# Shaping a minibinder for RNA polymerase subunit Rpo4

The starting design is a 76-residue minibinder with three helices. Its first helix lies along the target, the DNA-directed RNA polymerase subunit Rpo4 from the TACK group of archaea, while the other two add contacts toward either end of the interface. All structures and binding effects described here are computed, not measured.

Target sequence: MEKKIIKRPITMAEAKEILERINFEEADQIQKRTIDYLIKFTKIDSKKAQKIKERLIKEAELTEEEAIEVINIFPASIMELNTIIAGWKKIFSTEKKKLILNILKEEKSKGE

Starting binder: GEERRFFSSIEMQALLHRRATLVREAERSGVDDVDGRRMVRALQRAVEEARSLDEAFEGIERVAREFIREAERRRQ

Predicted structure:
């Protein structure tokens, strides 16, 4: 009953589901820090994350992997976003950076 | 690139999120655009040069603390 192993980036919502199966008492110190981060970070549901991903891809022209990375970190300022972009091989205008941040902000506030 | 094989995807995401949080703290402490650009490059380097996840976490904390302390010192 082995299943396909899919090598894709995952959202924090998917990671939270995985976390729910982990035996925390057997995790080493680094794994515990990572698990604690996942618990703390998963503040948006998977539906909202999916909507943000779709908008980032279509409106800001990010790849799926780039969009997921942005969602998972959820930057609030240009400087924070620049920490993410610094590892990419793309040049982003200030206008596009502001668009990305606005999409995150708008979708987070919906449904409240 | 090549350093991403060193950490798992989830652990890498946690590290990068902590890095962004430290930038937010630095902005609140008065790190300006010029020093902010320097800090971002130093944070990137700290992750790229780390040989373990512990080293990466320690490195980004050290970098951010140094910039925050300098910004706070200038406000005295």

At one end, binder Ile10 rests against target Ala15, Thr34 and Leu38. In the middle, binder Leu16 and His17 meet target Ile73. At the other end, binder Val23, Arg24, Glu27, Val40 and Gln44 face the target stretch from Ser77 to Ala86. Each variant substitutes residues in the best binder so far, the working design, and is compared with it.

## 1. Ile10Ser/Glu11Leu/Arg24Thr

Would Ile10Ser/Glu11Leu/Arg24Thr make this a worse binder or a better one? Far worse, the prediction says, with no reliable bound arrangement. Serine shrinks the hydrophobic group against target Ala15, Thr34 and Leu38, leucine replaces an acid touching target Thr34, and threonine cannot keep Arg24's salt bridge to target Glu80. Any of these could be responsible.

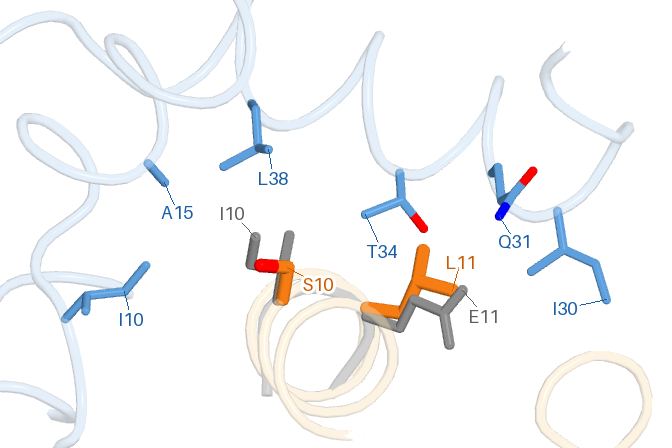
Ile10Ser/Glu11Leu overlaid on the earlier pose near target Ala15, Thr34 and Leu38, with old side chains gray, new ones orange and target residues blue. The close-ups each come from a single predicted structure, whose polar contacts are dashed; the description keeps to bonds found in a majority of the models.

## 2. Leu16Val

Is binding worse or better with Leu16Val? Neither, as modelled, so leucine stays. The shorter valine keeps leucine's contact with target Ile73 and also touches target Ile84. Nearby, binder Arg19 loses its hydrogen bond to the backbone of target Thr83, with no evident net cost.

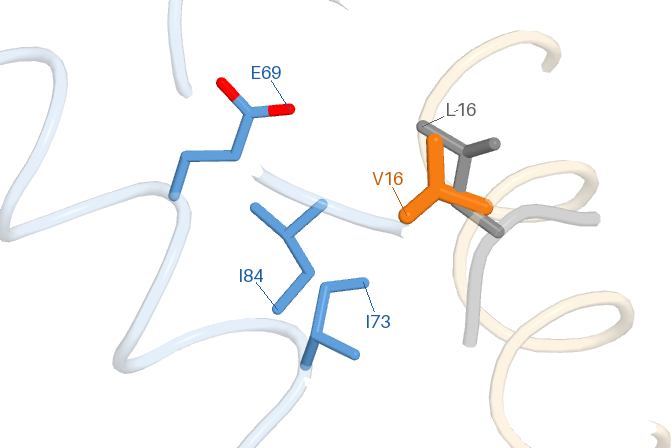
Leu16Val beside target Glu69, Ile73 and Ile84.

## 3. Phe57Gly

Could Phe57Gly give the binder a tighter hold? No, the predicted hold stays similar. Removing the ring ends its contact with target Arg33, while binder Phe6 and Glu11 pick up target Ile18 and Ile30, respectively. Those gains may compensate, or the ring may contribute little. Phenylalanine is retained.

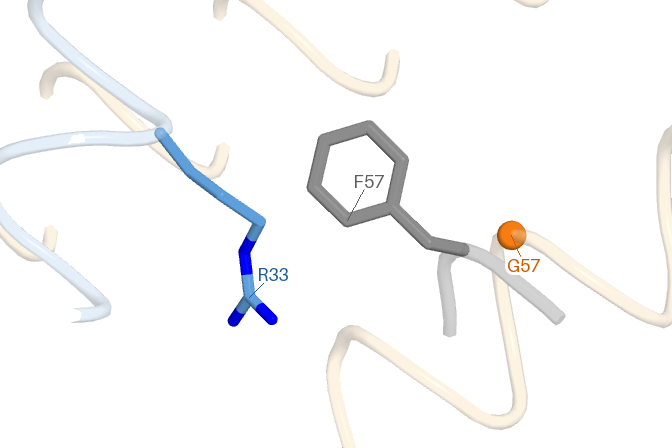
Phe57Gly beside target Arg33.

## 4. Leu16Ile/Val31Arg/Phe57Tyr

Would Leu16Ile/Val31Arg/Phe57Tyr weaken binding or strengthen it? Predicted binding is far weaker, and the binder finds no convincing placement. The substitutions move a side-chain branch beside target Ile73, put a charge in a loop that grazes target Met79, and add a hydroxyl to the ring on target Arg33. Their effects cannot be separated, and none is kept.

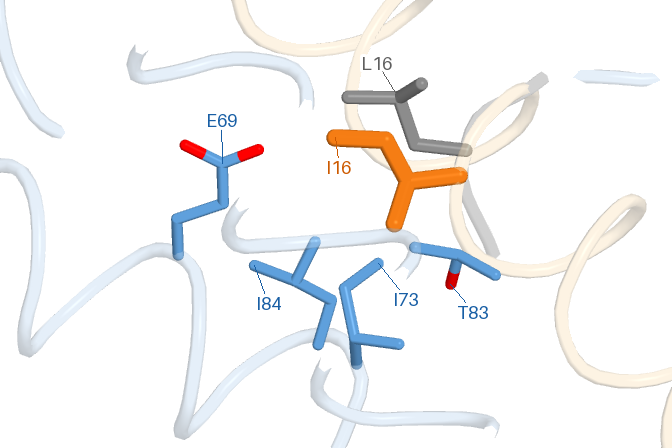
Leu16Ile beside target Glu69, Ile73, Thr83 and Ile84.

## 5. Glu27His

Does binding suffer or improve with Glu27His? It suffers badly in the model, leaving the complex uncertain. Glu27 hydrogen-bonds to target Ser77 and lies against target Met79, despite the nearby negative charge of target Glu80. Histidine would ease that repulsion, but its ring may be unable to reproduce glutamate's reach and bonding geometry.

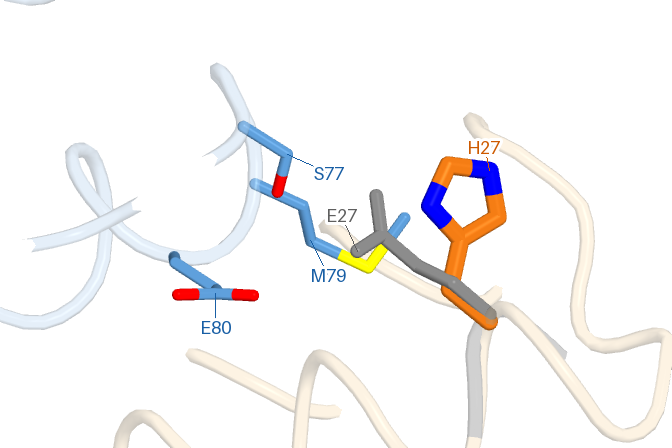
Glu27His overlaid on the earlier pose near target Ser77, Met79 and Glu80.

## 6. Arg24Met/Gly36Ala/Gln44Glu

Could Arg24Met/Gly36Ala/Gln44Glu tighten the grip? No, the computed grip is far looser, with no dependable pose. Methionine gives up the salt bridge to target Glu80, alanine adds a methyl near target Met79, and glutamate brings a charge beside target Ala86. Both variants that remove Arg24 fare badly, which suggests the bridge matters, though neither isolates it.

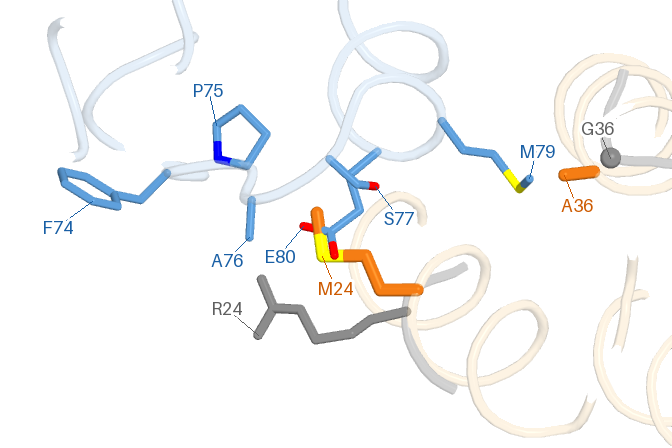
Arg24Met/Gly36Ala overlaid on the earlier pose near target Ser77, Met79 and Glu80.

## 7. Arg19Met

Would Arg19Met hurt binding or help it? It is predicted to hurt greatly, and the binder's position becomes unclear. Arg19 touches target Thr83 and donates a hydrogen bond to its backbone, which methionine's side chain cannot do. Yet Leu16Val loses that bond without penalty, so the bond alone does not explain this result.

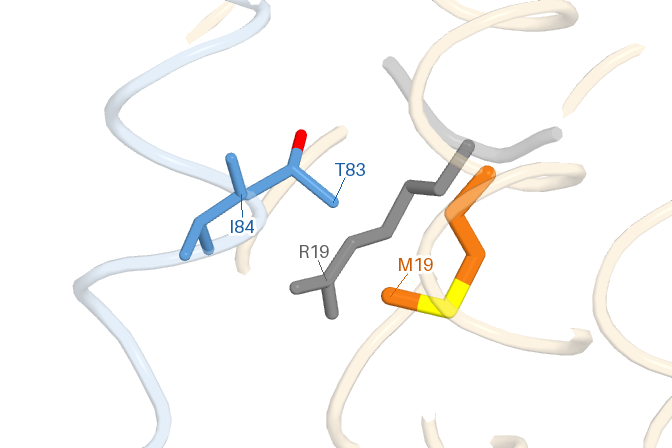
Arg19Met beside target Thr83 and Ile84.

## 8. Leu16Met

Is binding weaker or stronger with Leu16Met? Neither; predicted binding is about the same. Methionine sits against target Ile73 just as leucine does. Together with the valine result, this suggests some freedom in the shape of the hydrophobic group here. Leucine remains.

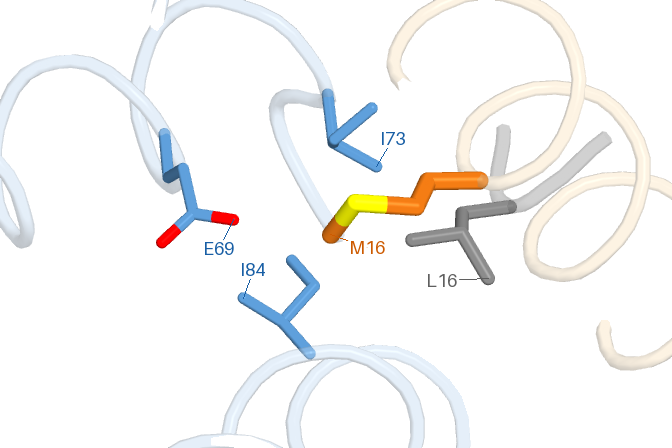
Leu16Met beside target Glu69, Ile73 and Ile84.

## 9. Gln13Ala

Could Gln13Ala make the hold firmer? No, the expected hold is far weaker, and no trustworthy complex emerges. Gln13 both lies against target Asn72 and hydrogen-bonds to it. Alanine has neither the length nor the amide for that pairing, which probably accounts for the loss.

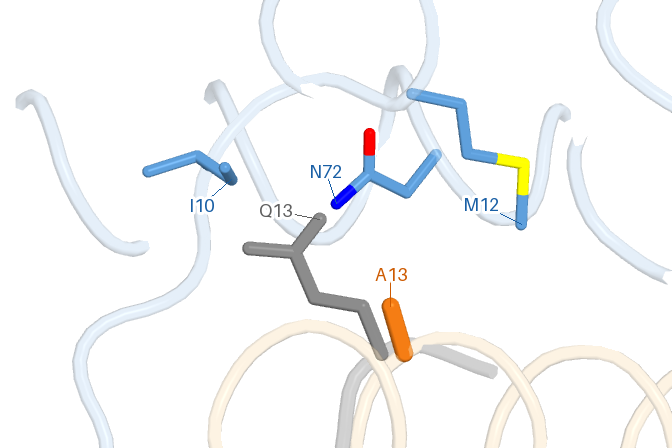
Gln13Ala beside target Ile10, Met12 and Asn72.

## 10. Val40Ile

Would Val40Ile make the binder worse or better? Better, by prediction, and this becomes the working design. Valine touches target Thr83, while isoleucine, one carbon larger, also reaches target Asn82 and plausibly fills the space more fully. Binder Ser9 and Gln44 gain hydrogen bonds to the backbones of target Arg8 and Ala86, respectively, although Arg19 loses its bond to target Thr83.

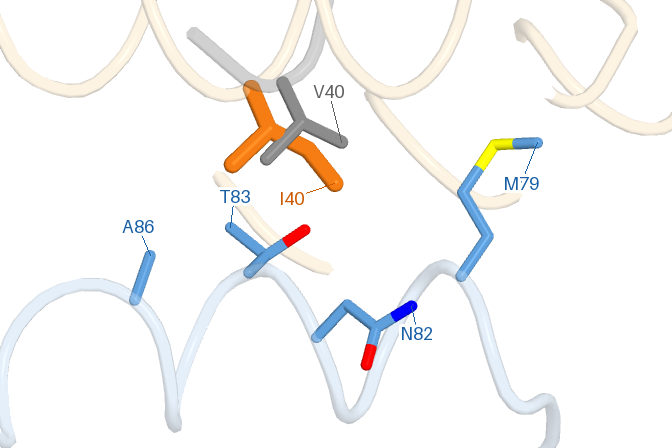
Val40Ile beside target Met79, Asn82, Thr83 and Ala86.

## 11. Glu27Ile

Is binding worse or better with Glu27Ile? Far worse in the prediction, which gives no settled placement. Isoleucine might suit the greasy side chain of target Met79, but it cannot replace glutamate's hydrogen bond to target Ser77. Histidine also fares badly here, so that particular polar contact looks more valuable than relief from charge repulsion.

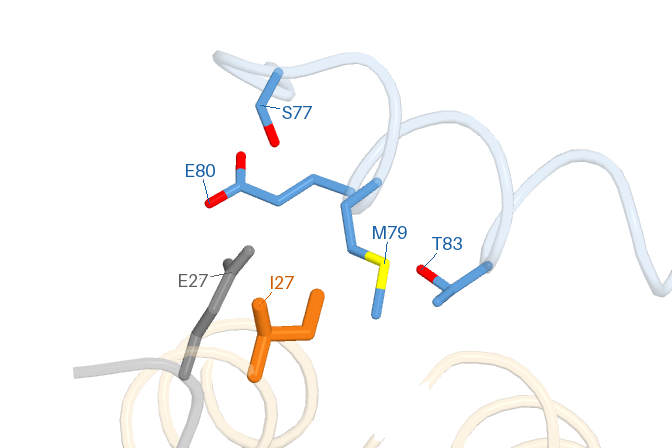
Glu27Ile beside target Ser77, Met79, Glu80 and Thr83.

## 12. Gln44Tyr

Could Gln44Tyr give a tighter hold? Yes, the modelled hold is tighter, and tyrosine joins the working design. Glutamine engages only target Ala86. Tyrosine spreads across target Thr83, Ala86 and Gly87, hydrogen-bonding to the backbones of Thr83 and Gly87. Small residues leave backbone accessible, which likely suits a flat ring tipped with a hydroxyl.

Elsewhere, binder Leu16 gains target Ile84, while binder Arg18, Arg19 and Val23 lose contact with target Tyr37, Thr83 and Glu80, respectively.

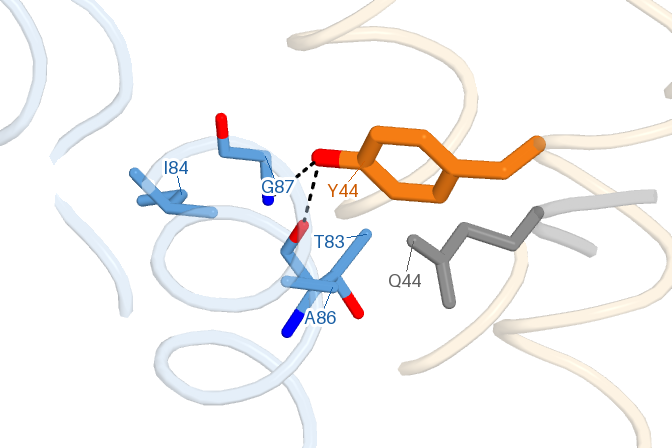
Gln44Tyr beside target Thr83, Ile84, Ala86 and Gly87.

## 13. Ser9Tyr/Gly36Val/Tyr44Trp

Would Ser9Tyr/Gly36Val/Tyr44Trp weaken binding or strengthen it? It weakens predicted binding, so the set is dropped. Where Ser9 has no steady partner, Tyr9 meets target Pro9, Ile10 and Met12 and hydrogen-bonds to target Asn72 and the target's Ile10 backbone. Val36 settles against target Met79, which glycine only brushes.

Trp44 keeps the bond to target Thr83 but loses the packing there and the bond to target Gly87. That may outweigh the gains, although no single substitution can be blamed.

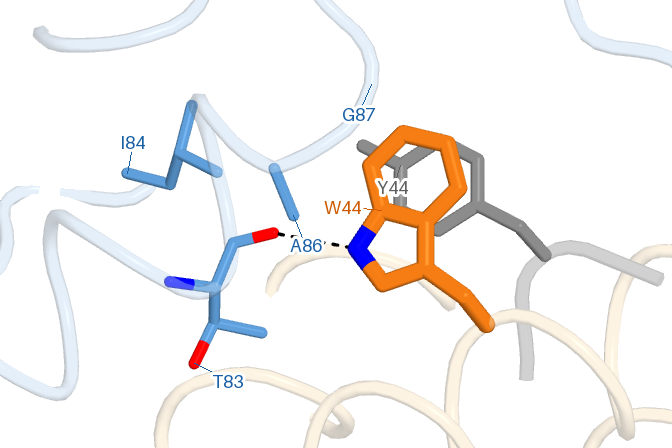
Tyr44Trp beside target Thr83, Ile84, Ala86 and Gly87.

## 14. Arg4Tyr

Does binding fall or rise with Arg4Tyr? Computed binding falls sharply. Neither side chain at this loop position touches the target consistently. Farther along, binder Leu16 loses target Ile73 and Ile84, while binder Arg24 gains a hydrogen bond to the backbone of target Phe74. The lost packing may matter, but the contacts do not show how the substitution causes it.

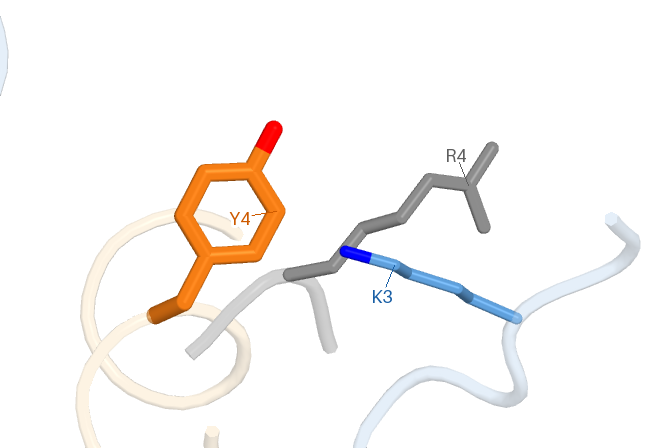
Arg4Tyr near target Lys3, with the old binder overlaid on the new pose.

## 15. Tyr44Asn

Could Tyr44Asn strengthen the grip? No, the predicted grip is looser. Asparagine only grazes target Thr83 and Ala86 and makes neither of tyrosine's backbone hydrogen bonds. Some contacts return elsewhere, including binder Val23 with target Glu80, but binder Leu16 loses target Ile84. A polar group apparently needs enough reach to be useful here, and tyrosine stays.

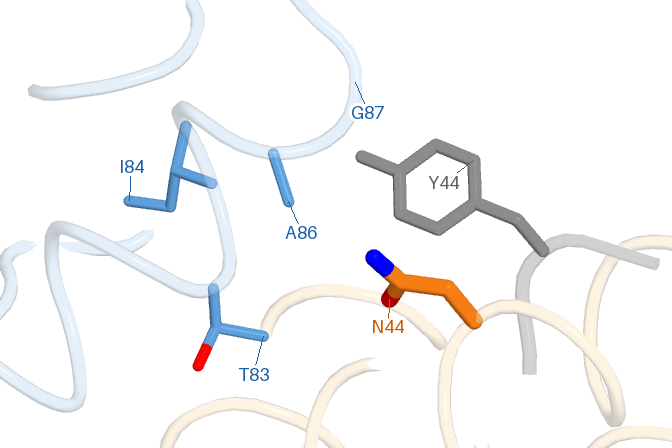
Tyr44Asn beside target Thr83, Ile84, Ala86 and Gly87.

## 16. Asp54Ile

Would Asp54Ile hinder the binder or help it? The model says it hinders severely, leaving no credible bound position. In the starting design, Asp54 touches target Ile30 and forms a salt bridge with target Arg33, but in the working design it has no lasting contact. The interface therefore offers no clear explanation.

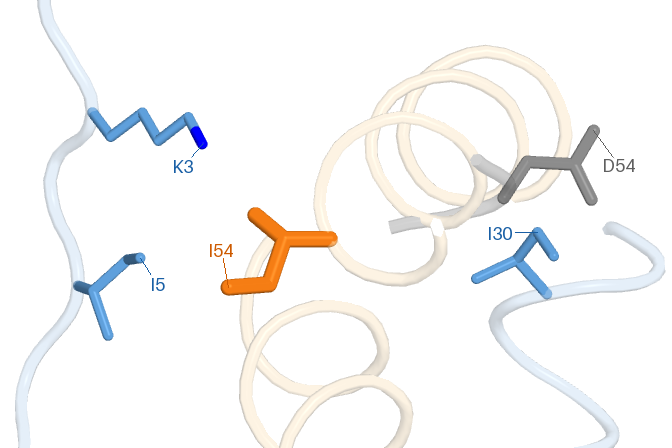
Asp54Ile overlaid on the earlier pose near target Lys3, Ile5 and Ile30.

## 17. Ala14Phe/Ala20Val/Arg45Gln

Is binding worse or better with Ala14Phe/Ala20Val/Arg45Gln? Better, as computed, and all three are carried forward. The binder shifts on the target, and Phe14 trades alanine's contact with target Tyr37 for target Thr34 and Leu38. Val20 presses against target Ile73, Glu80 and Thr83, which alanine hardly reaches. Position 45 has no steady contact before or after. Fuller hydrophobic packing is a reasonable explanation, but the credit belongs to the set.

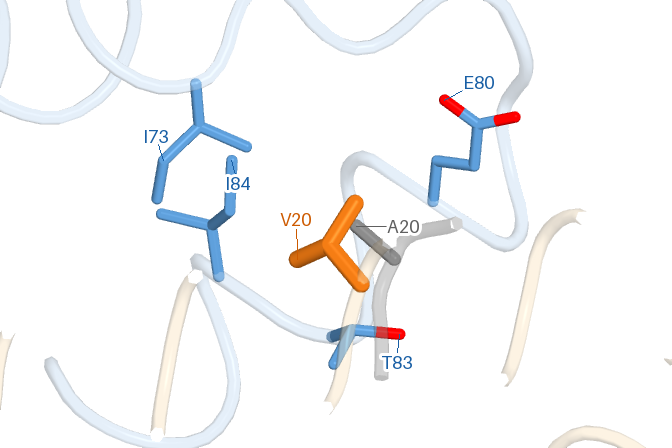
Ala20Val beside target Ile73, Glu80, Thr83 and Ile84.

## 18. Glu3Lys

Could Glu3Lys tighten the hold on the target? No, the expected hold stays similar. Neither glutamate nor lysine finds a stable target partner from this loop, which probably explains why reversing the charge does so little. Glutamate is kept.

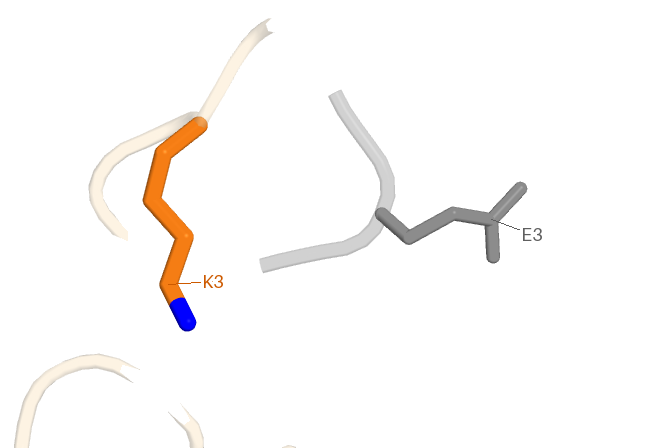
Glu3Lys, with the old binder overlaid on the new pose and no target residue close enough to draw.

## What this target wants from a binder

The best design carries Ala14Phe/Ala20Val/Val40Ile/Gln44Tyr/Arg45Gln. It is predicted to bind far better than the starting design, and its interface is modelled with confidence.

Final binder: GEERRFFSSIEMQFLLHRRVTLVREAERSGVDDVDGRRMIRALYQAVEEARSLDEAFEGIERVAREFIREAERRRQ

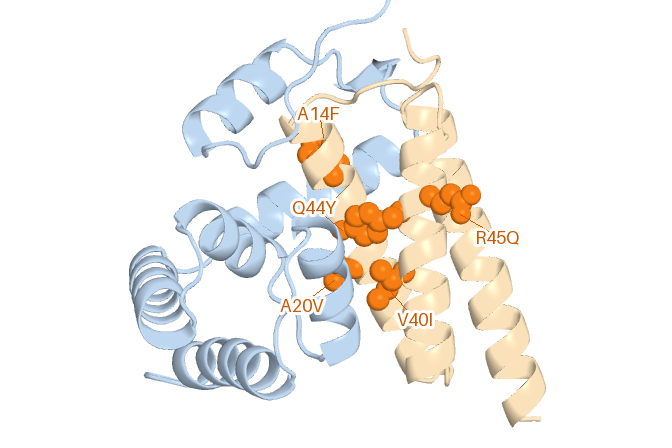
The final complex, with the target pale blue, the binder pale orange and side chains that differ from the start as orange spheres.

The predictions favor a well-filled, largely hydrophobic face on the binder's first helix. Binder Ile10 covers target Ala15 and Ile18, and Phe14 covers target Thr34 and Leu38. Binder Leu16, His17 and Val20 gather around target Ile73, while Val23 meets target Met79 and Thr83. On the second helix, the predictions favor isoleucine at 40, against target Asn82 and Thr83, and tyrosine at 44, whose ring and hydroxyl fit the target backbone around Gly87.

They also favor keeping the binder's polar pairings: the Gln13 amide with target Asn72, the Glu27 carboxylate with target Ser77 and, less certainly, the positive Arg24 with target Glu80. They argue against removing those groups or shortening Tyr44, and against Arg4Tyr, Arg19Met and Asp54Ile, whose large costs the contacts do not fully explain. There is more modelled latitude at binder positions 3 and 57, and for valine or methionine at 16.